Redesigning a minibinder for a bacterial ASCH domain protein

The target, a bacterial ASCH domain-containing protein: MVAYNFKKQFVPLIEAGLKRQTIRAPRKRHTKPGEAIQLYTGMRTRACRKLVNPDPICISVEPLLMNDELGIKLDDRWLSQNALETLAVADGFSDWESCSRFFETVHGLPFQGVLIKWEPQEDNQ

The starting binder: MSASEEEFEEIYQAYLKLMDGDASDEELRELLIQMAKAVGLNDVYNLKGYSREQLEAAIAFLREALENRRKKQ

The predicted pose of the binder on its target:
């Protein structure tokens, strides 16, 4: 089971169910479709708490390339401008420009990573 | 399908009316869904479990996203 930490700015959106995805840099192990994932804020601090209960299920993990001129490539295709703006909002940014600036600051562009999506679980089932 | 200019204006007028008056939680949920669809988020759910504070925070985020999307059209 894999855990992911989120900055404070994304917490209300994740709790609200508006943000159901994250873009992450490569690492030894990411989640896989069908696995439960743990979503936290404040990991390694006293303020650590889980954002979604029950644990949501990963539904996809896609290779992603981000370029400040061309936008985002998922698998083997570049997104249209409209799809790019929609993905940025789904990731918790008000537009693509805000999204690209965040990733440029944190990781640098061009950026290669993965897009991870999840679906909440119902308590009764 | 992205929102037309008429749809953006309609949504902004609904937002202004709700923020000026005593909007019910259900009215806020309806507005949130409308705003989300206008920015391409068609699968918004779990809203009945939202507090009013959560609804308002989500609406504020979507308002900014709508304004930015409108500028690009």
């Amino acid at each position: 089971m894999v855990a992911y930490n989120f900055k404070k700015q994304f917490v209300p959106l994740i709790e609200a169910g508006l943000k159901r995805q994250t873009i992450r840099a490569p690492r030894k192990r990411h989640t896989k479709p069908g696995e439960a994932i743990q979503l936290y804020t404040g990991m390694r601090t006293r303020a650590c708490r889980k954002l979604v209960n029950p644990d949501p299920i990963c539904i996809s993990v896609e290779p992603l390339l981000m370029n400040d001129e061309l936008g985002i490539k998922l698998d083997d295709r570049w997104l249209s401008q409209n799809a790019l703006e929609t993905l940025a909002v789904a990731d918790g940014f008000s537009d693509w420009e805000s999204c690209s600036r965040f990733f440029e600051t944190v990781h640098g562009l061009p950026f290669q990573g993965v897009l991870i999506k999840w679906e909440p679980q119902e308590d009764n089932q | 399908m992205s929102a037309s200019e008429e749809e953006f204006e309609e949504i902004y007028q609904a937002y202004l009316k709700l923020m000026d008056g005593d909007a019910s939680d259900e009215e806020l949920r309806e507005l949130l869904i409308q705003m989300a669809k206008a920015v391409g988020l068609n699968d918004v759910y779990n809203l009945k479990g939202y507090s009013r504070e959560q609804l308002e925070a989500a609406i504020a985020f979507l308002r900014e996203a709508l304004e930015n999307r409108r500028k690009k059209q």

Every structure and binding outcome here comes from computation, with nothing measured by experiment.

Does the binder hold on more tightly or more loosely with tyrosine 45 to proline, glutamine 54 to valine and alanine 58 to valine? More tightly, by prediction, so this mutant becomes the baseline. Loop position 45 trades the target's Arg20, Glu119 and Pro120 for its Gly17. In the third helix, Val54 and Val58 turn glancing contacts into packing against the target's Pro12, Leu13 and Ala16. Covering that nonpolar patch may explain the gain, though no replacement is isolated.

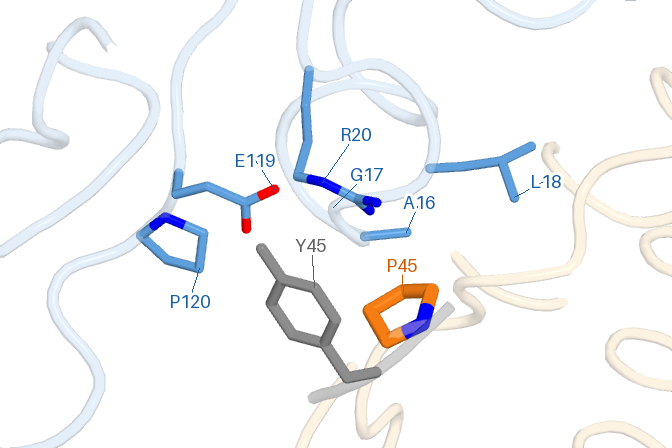
Tyrosine 45 to proline near the target's Gly17, Arg20 and Glu119, with the old side chain gray, the new one orange and target residues blue. Only one of the repeated predictions is pictured each time, with dashes for its possible hydrogen bonds; the discussion ignores those that don't recur across predictions.

Are glutamate 64 to lysine, alanine 65 to tryptophan and asparagine 68 to serine beneficial? No, they are predicted to be highly detrimental. These third-helix positions originally meet the target's Val89, Ser94 and Asp95, partly through hydrogen bonds. The mutant cannot be placed reliably, so crowding by tryptophan is only a guess.

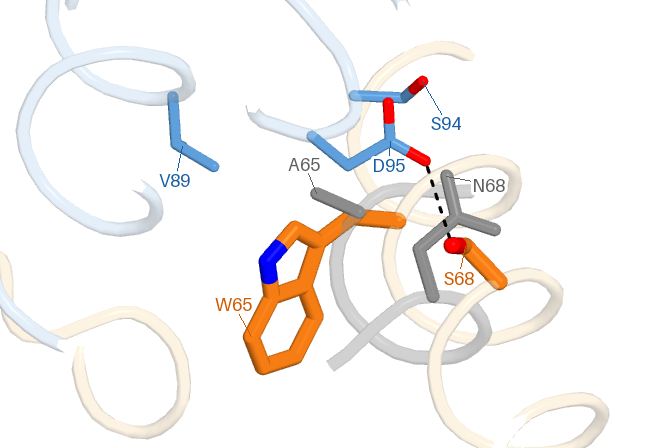
Alanine 65 to tryptophan and asparagine 68 to serine, near the target's Val89, Ser94 and Asp95.

Would valine 39 to proline strengthen binding? No, predicted binding weakens sharply. Val39 only grazes the target's Thr86 and Val89, and proline makes no lasting contact. Proline may distort the second helix and the following loop, where the binder's Leu41 loses the target's Leu18 and Asp43 loses its salt bridge to the target's Arg20.

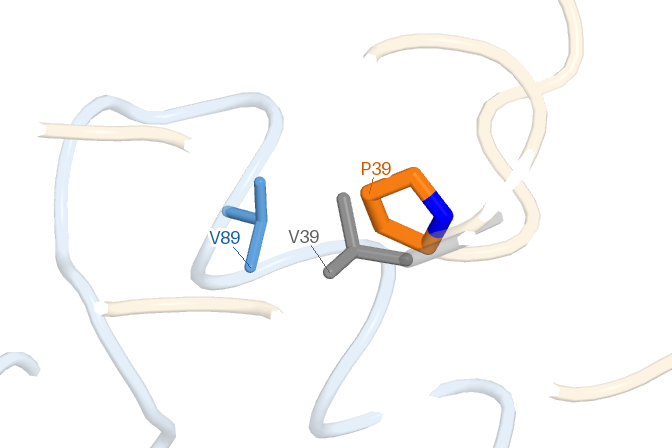
Valine 39 to proline, near the target's Val89.

Is tyrosine 50 to isoleucine tolerated? Yes, and predicted affinity even improves, making this the new baseline. In its loop, tyrosine lies against the target's Glu15 and Ala16 and hydrogen bonds to the Glu15 backbone. Isoleucine keeps only Ala16, which suggests that a close nonpolar fit matters more than that bond.

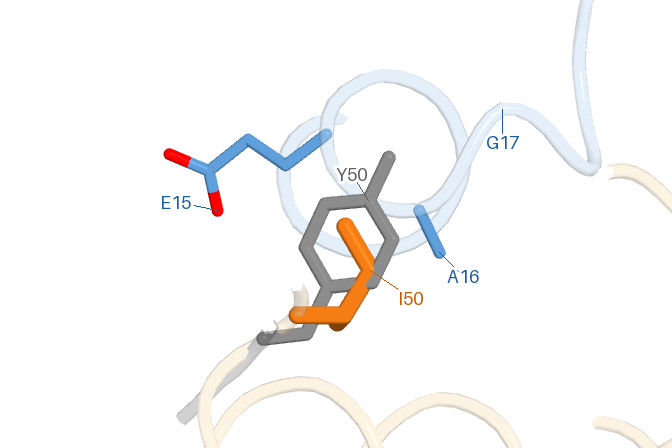
Tyrosine 50 to isoleucine, beside the target's Glu15, Ala16 and Gly17.

Does valine 58 to phenylalanine help, hurt or do neither? It hurts badly in the prediction. Position 58 shifts from the target's Pro12 and Leu13 to its Leu13 and Leu18, while the binder's Val54 loses the target's Pro12 and Ala16. The ring seems too bulky to let its neighbors settle.

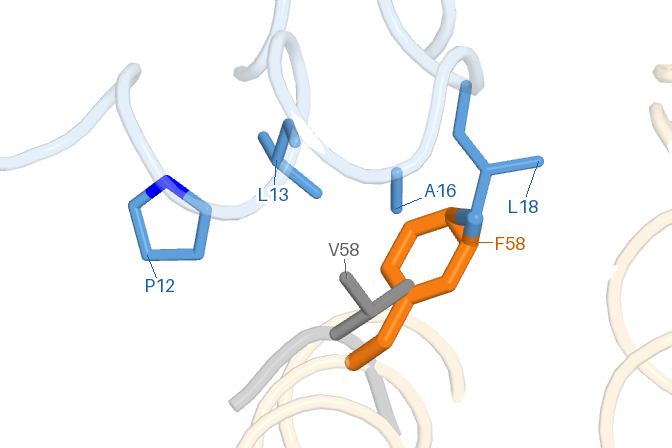
Valine 58 to phenylalanine, among the target's Pro12, Leu13, Ala16 and Leu18.

Which binds more tightly, the baseline or a mutant with valine 39 to leucine, proline 45 to alanine and asparagine 68 to lysine? Neither; the predictions look equivalent, and the baseline stays. Leu39 makes a backbone hydrogen bond to the target's Thr86, and Lys68 adds a salt bridge to its Asp95, but Ala45 leaves its Gly17. Gains and losses may cancel.

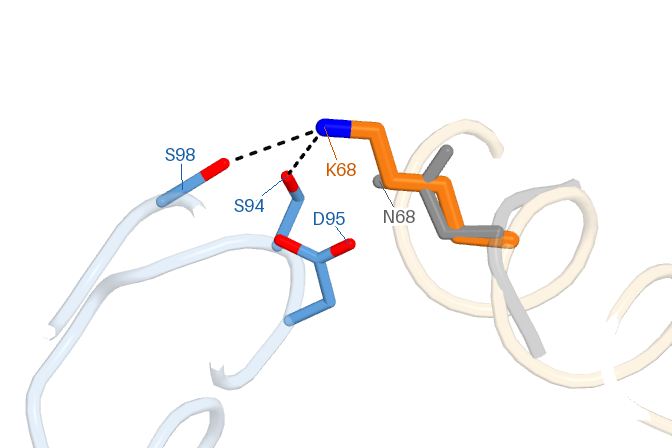
Asparagine 68 to lysine, near the target's Ser94, Asp95 and Ser98.

Is binding tighter or looser with leucine 41 to tyrosine, isoleucine 50 to valine and valine 58 to phenylalanine? Far looser, as modelled. In the loop, Tyr41 gains a hydrogen bond to the backbone of the target's Leu18 but loses its Val89, and the shorter Val50 lets go of its Ala16. Phe58 touches more of the target, yet again the binder's Val54 loses contacts. That ring alone could account for the drop.

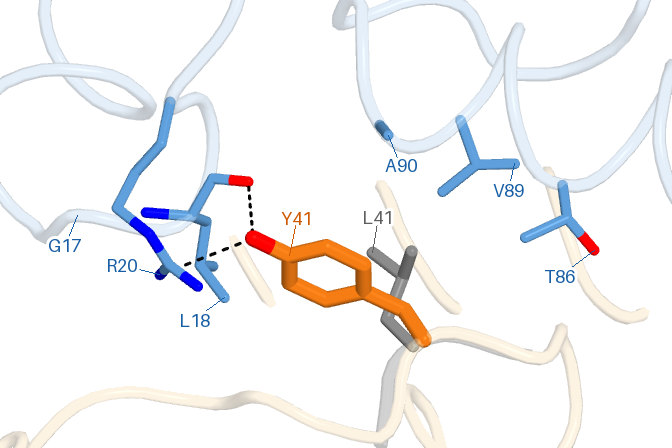
Leucine 41 to tyrosine, near the target's Leu18, Val89 and Ala90.

Is leucine 41 to glutamine beneficial? No, it is predicted to be inconsequential. Glutamine gives up the target's Leu18, keeps its Val89 and Ala90, and hydrogen bonds to the backbone of its Thr86. A polar tip apparently suits this spot when it finds a partner.

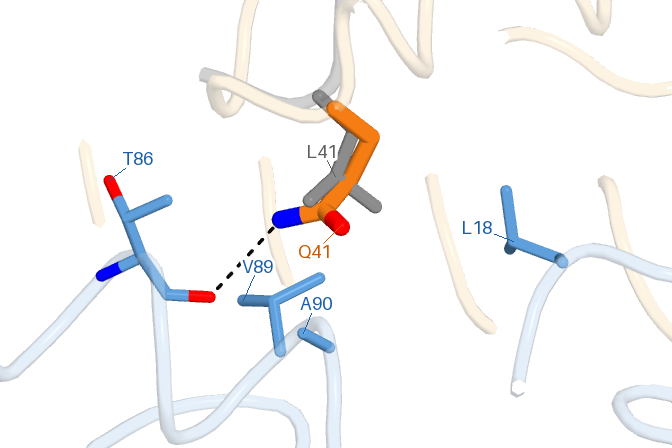
Leucine 41 to glutamine, near the target's Leu18, Thr86, Val89 and Ala90.

Would isoleucine 50 to valine, valine 58 to proline and phenylalanine 61 to methionine strengthen binding? No, it is expected to weaken greatly. Val50 hardly reaches the target's Ala16. In the third helix, Met61 keeps most of phenylalanine's partners but loses the target's Leu18. Pro58 retains valine's contacts, though it may strain the helix.

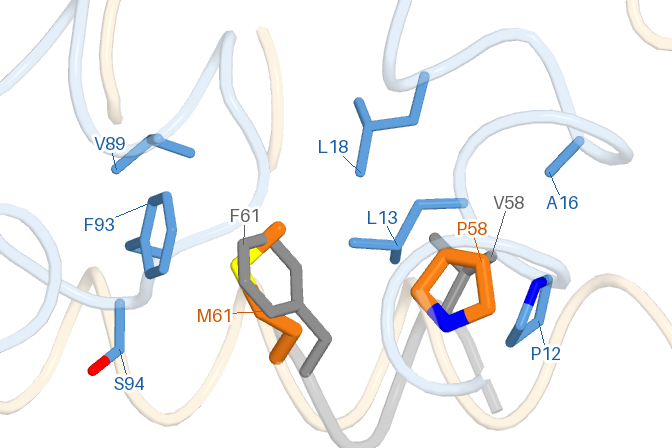
Phenylalanine 61 to methionine and valine 58 to proline, facing the target's Pro12, Leu13, Leu18 and Val89.

Are aspartate 22 to glutamate, glutamate 56 to leucine and alanine 57 to glutamate tolerated? Yes, with predicted affinity about unchanged. Loop position 22 and third-helix position 56 have no stable target contact before or after. Glu57 rests against the target's Pro12 as alanine does, presumably with room for its charged tip.

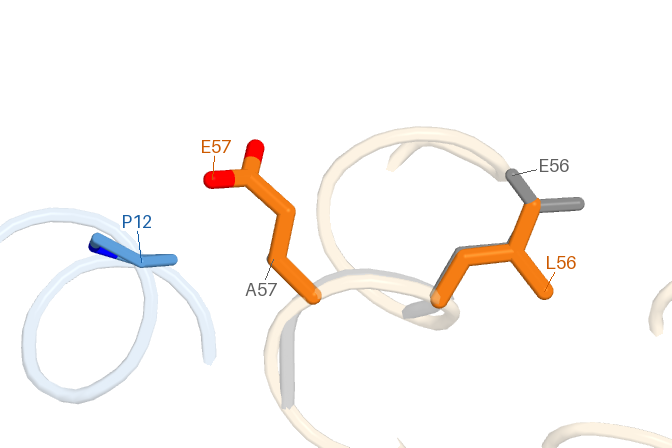
Alanine 57 to glutamate and glutamate 56 to leucine, with the target's Pro12.

Does tyrosine 12 to glutamate help, hurt or do neither? The prediction is neutral. This position in the binder's first helix stays clear of the target with either side chain, which probably explains the indifference.

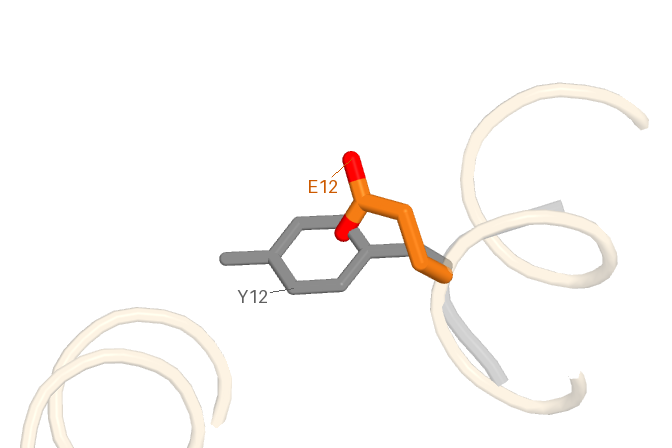
Tyrosine 12 to glutamate, with no target residue near enough to draw.

Which binds more tightly, the baseline or a mutant with proline 45 to isoleucine, leucine 47 to valine and phenylalanine 61 to tyrosine? The baseline does, by prediction. In the loop, Ile45 swaps the target's Gly17 for its Arg20 and Pro120, and Val47 settles against its Ala16. Tyr61 keeps phenylalanine's partners and adds hydrogen bonds to the target's backbone at Val89 and Phe93. Burying a hydroxyl may be costly, but the contacts do not clearly explain the loss.

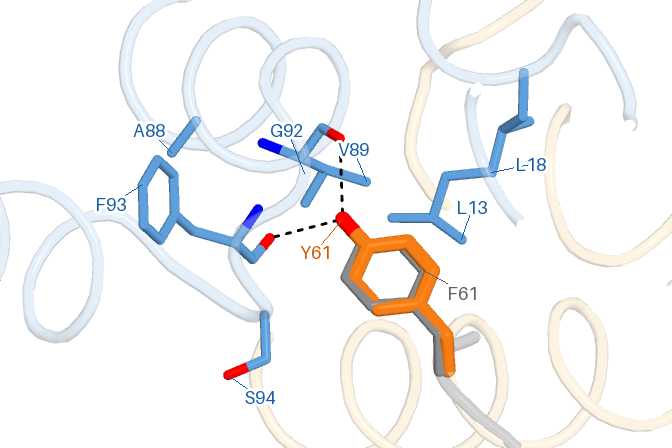
Phenylalanine 61 to tyrosine, among the target's Leu13, Leu18, Val89, Gly92 and Phe93.

Is binding tighter or looser with valine 39 to methionine, aspartate 43 to glutamine and alanine 65 to methionine? Much looser, in the model. Met39 now presses on the target's Val89, which position 65 loses, and Gln43 gives up the loop's salt bridge and backbone hydrogen bond to the target's Arg20. The binder's Ile50 and Val54 also leave the target's Ala16, so the long methionines may be shifting the whole binder.

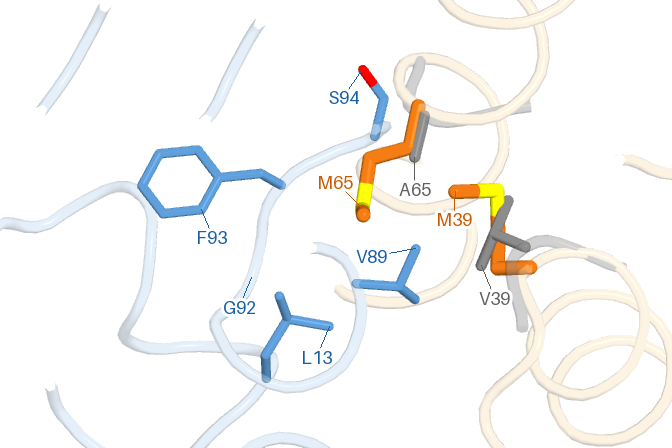
Alanine 65 to methionine and valine 39 to methionine near the target's Val89 and Ser94, with the old binder laid onto the new pose.

Is proline 45 to tyrosine beneficial? No, restoring the original residue makes little predicted difference. Tyrosine keeps the target's Gly17 and adds its Leu18, while the binder's Asp43 loses its bonds to the target's Arg20. This hints that the earliest gain owes more to Val54 and Val58 than to proline.

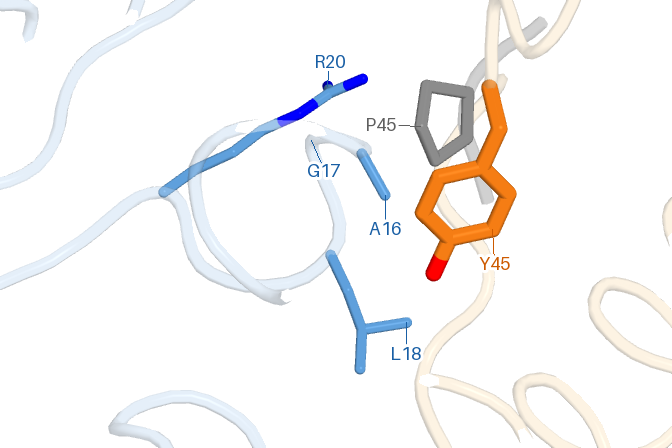
Proline 45 to tyrosine, near the target's Gly17, Leu18 and Arg20.

Would alanine 36 to leucine, glycine 40 to methionine and glutamate 64 to serine strengthen binding? No, computed binding falls steeply. Leu36, in the second helix, reaches the target's Leu18, and Met40 reaches its Ala90, while Ser64 nearly loses its Ser94. Glycine may permit a loop shape that methionine resists, since the binder's Asp43 also loses its backbone hydrogen bond to the target's Arg20.

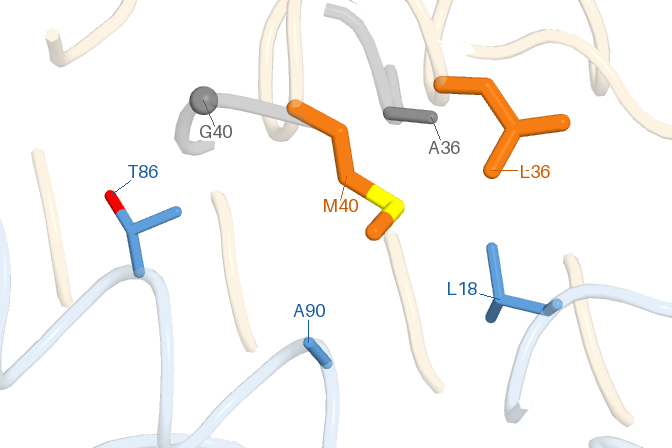
Glycine 40 to methionine and alanine 36 to leucine, near the target's Leu18, Thr86 and Ala90.

Is aspartate 43 to arginine tolerated? Yes, with predicted affinity much the same. Aspartate pairs with the target's Arg20 while sitting near its like-charged Glu119. Arginine reverses that arrangement and keeps the backbone hydrogen bond, so either charge seems to get both attraction and repulsion.

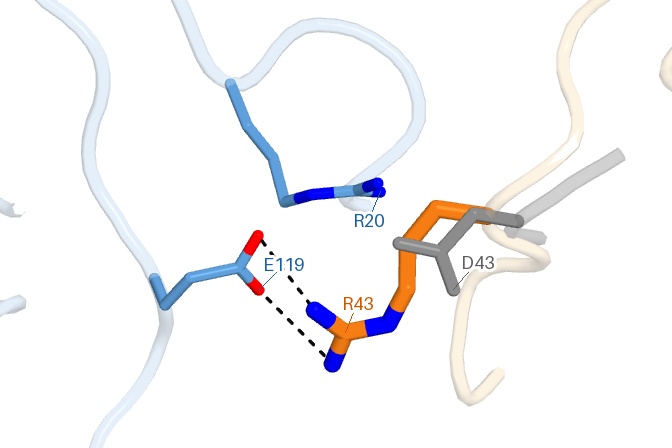
Aspartate 43 to arginine, near the target's Arg20 and Glu119.

Do proline 45 to arginine, valine 54 to histidine and lysine 72 to glutamate help, hurt or do neither? Together they hurt predicted binding. Arg45 pairs with the target's Glu119 but approaches its positive Arg20. His54 hydrogen bonds to the target's Glu15 but loses its Ala16. At the end of the third helix, Glu72 forfeits salt bridges to the target's Glu85 and Asp95 and faces Glu85 with a like charge, a plausible penalty.

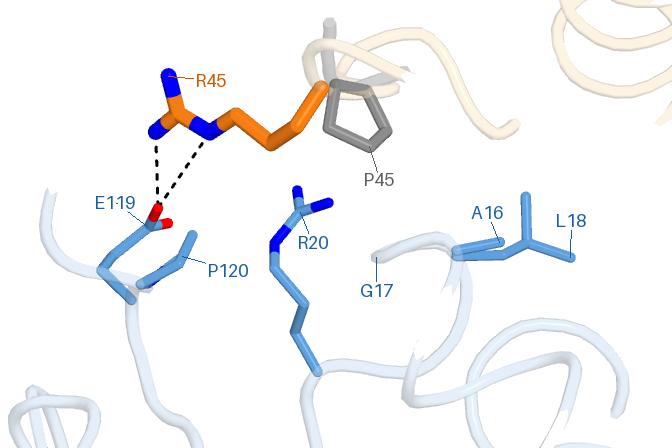
Proline 45 to arginine, near the target's Gly17, Arg20 and Glu119.

The best design carries Pro45, Ile50, Val54 and Val58. It is predicted to bind far better than the start, with a confidently modelled interface.

Its sequence: MSASEEEFEEIYQAYLKLMDGDASDEELRELLIQMAKAVGLNDVPNLKGISREVLEAVIAFLREALENRRKKQ

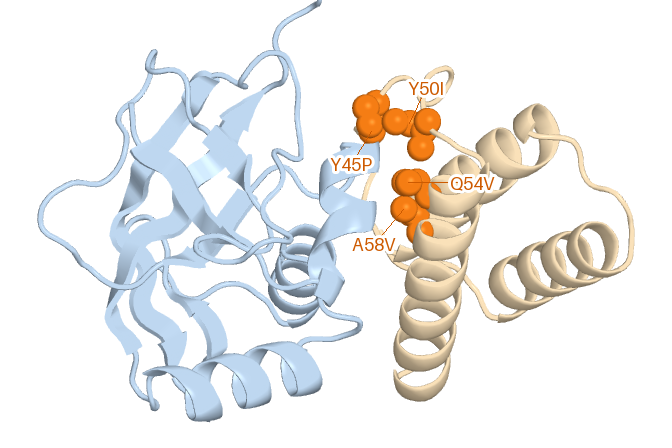
The whole final complex, with the target pale blue, the binder pale orange and side chains that differ from the start as orange spheres.

For this target, the predictions favor compact, branched nonpolar side chains at binder positions 50, 54 and 58, covering the target's Pro12, Leu13 and Ala16. The binder's Phe61 bridges the target's Leu13, Leu18, Val89 and Phe93, with Leu62 alongside and a small Ala65 against the target's Val89. Farther along, the predictions favor a hydrogen-bonding side chain at 68 for the target's Ser94 and Asp95, and a positive one at 72 for its Glu85 and Asp95, although evidence for positions 61 to 72 comes only from contacts and combined replacements.

The binder's loop is more forgiving, accepting leucine or glutamine at 41, either charge at 43, and proline or tyrosine at 45. The clearest things to avoid are proline at 39 and phenylalanine at 58. Bulk at 65, valine at 50 and replacing Gly40 are also suspect, though never tested alone.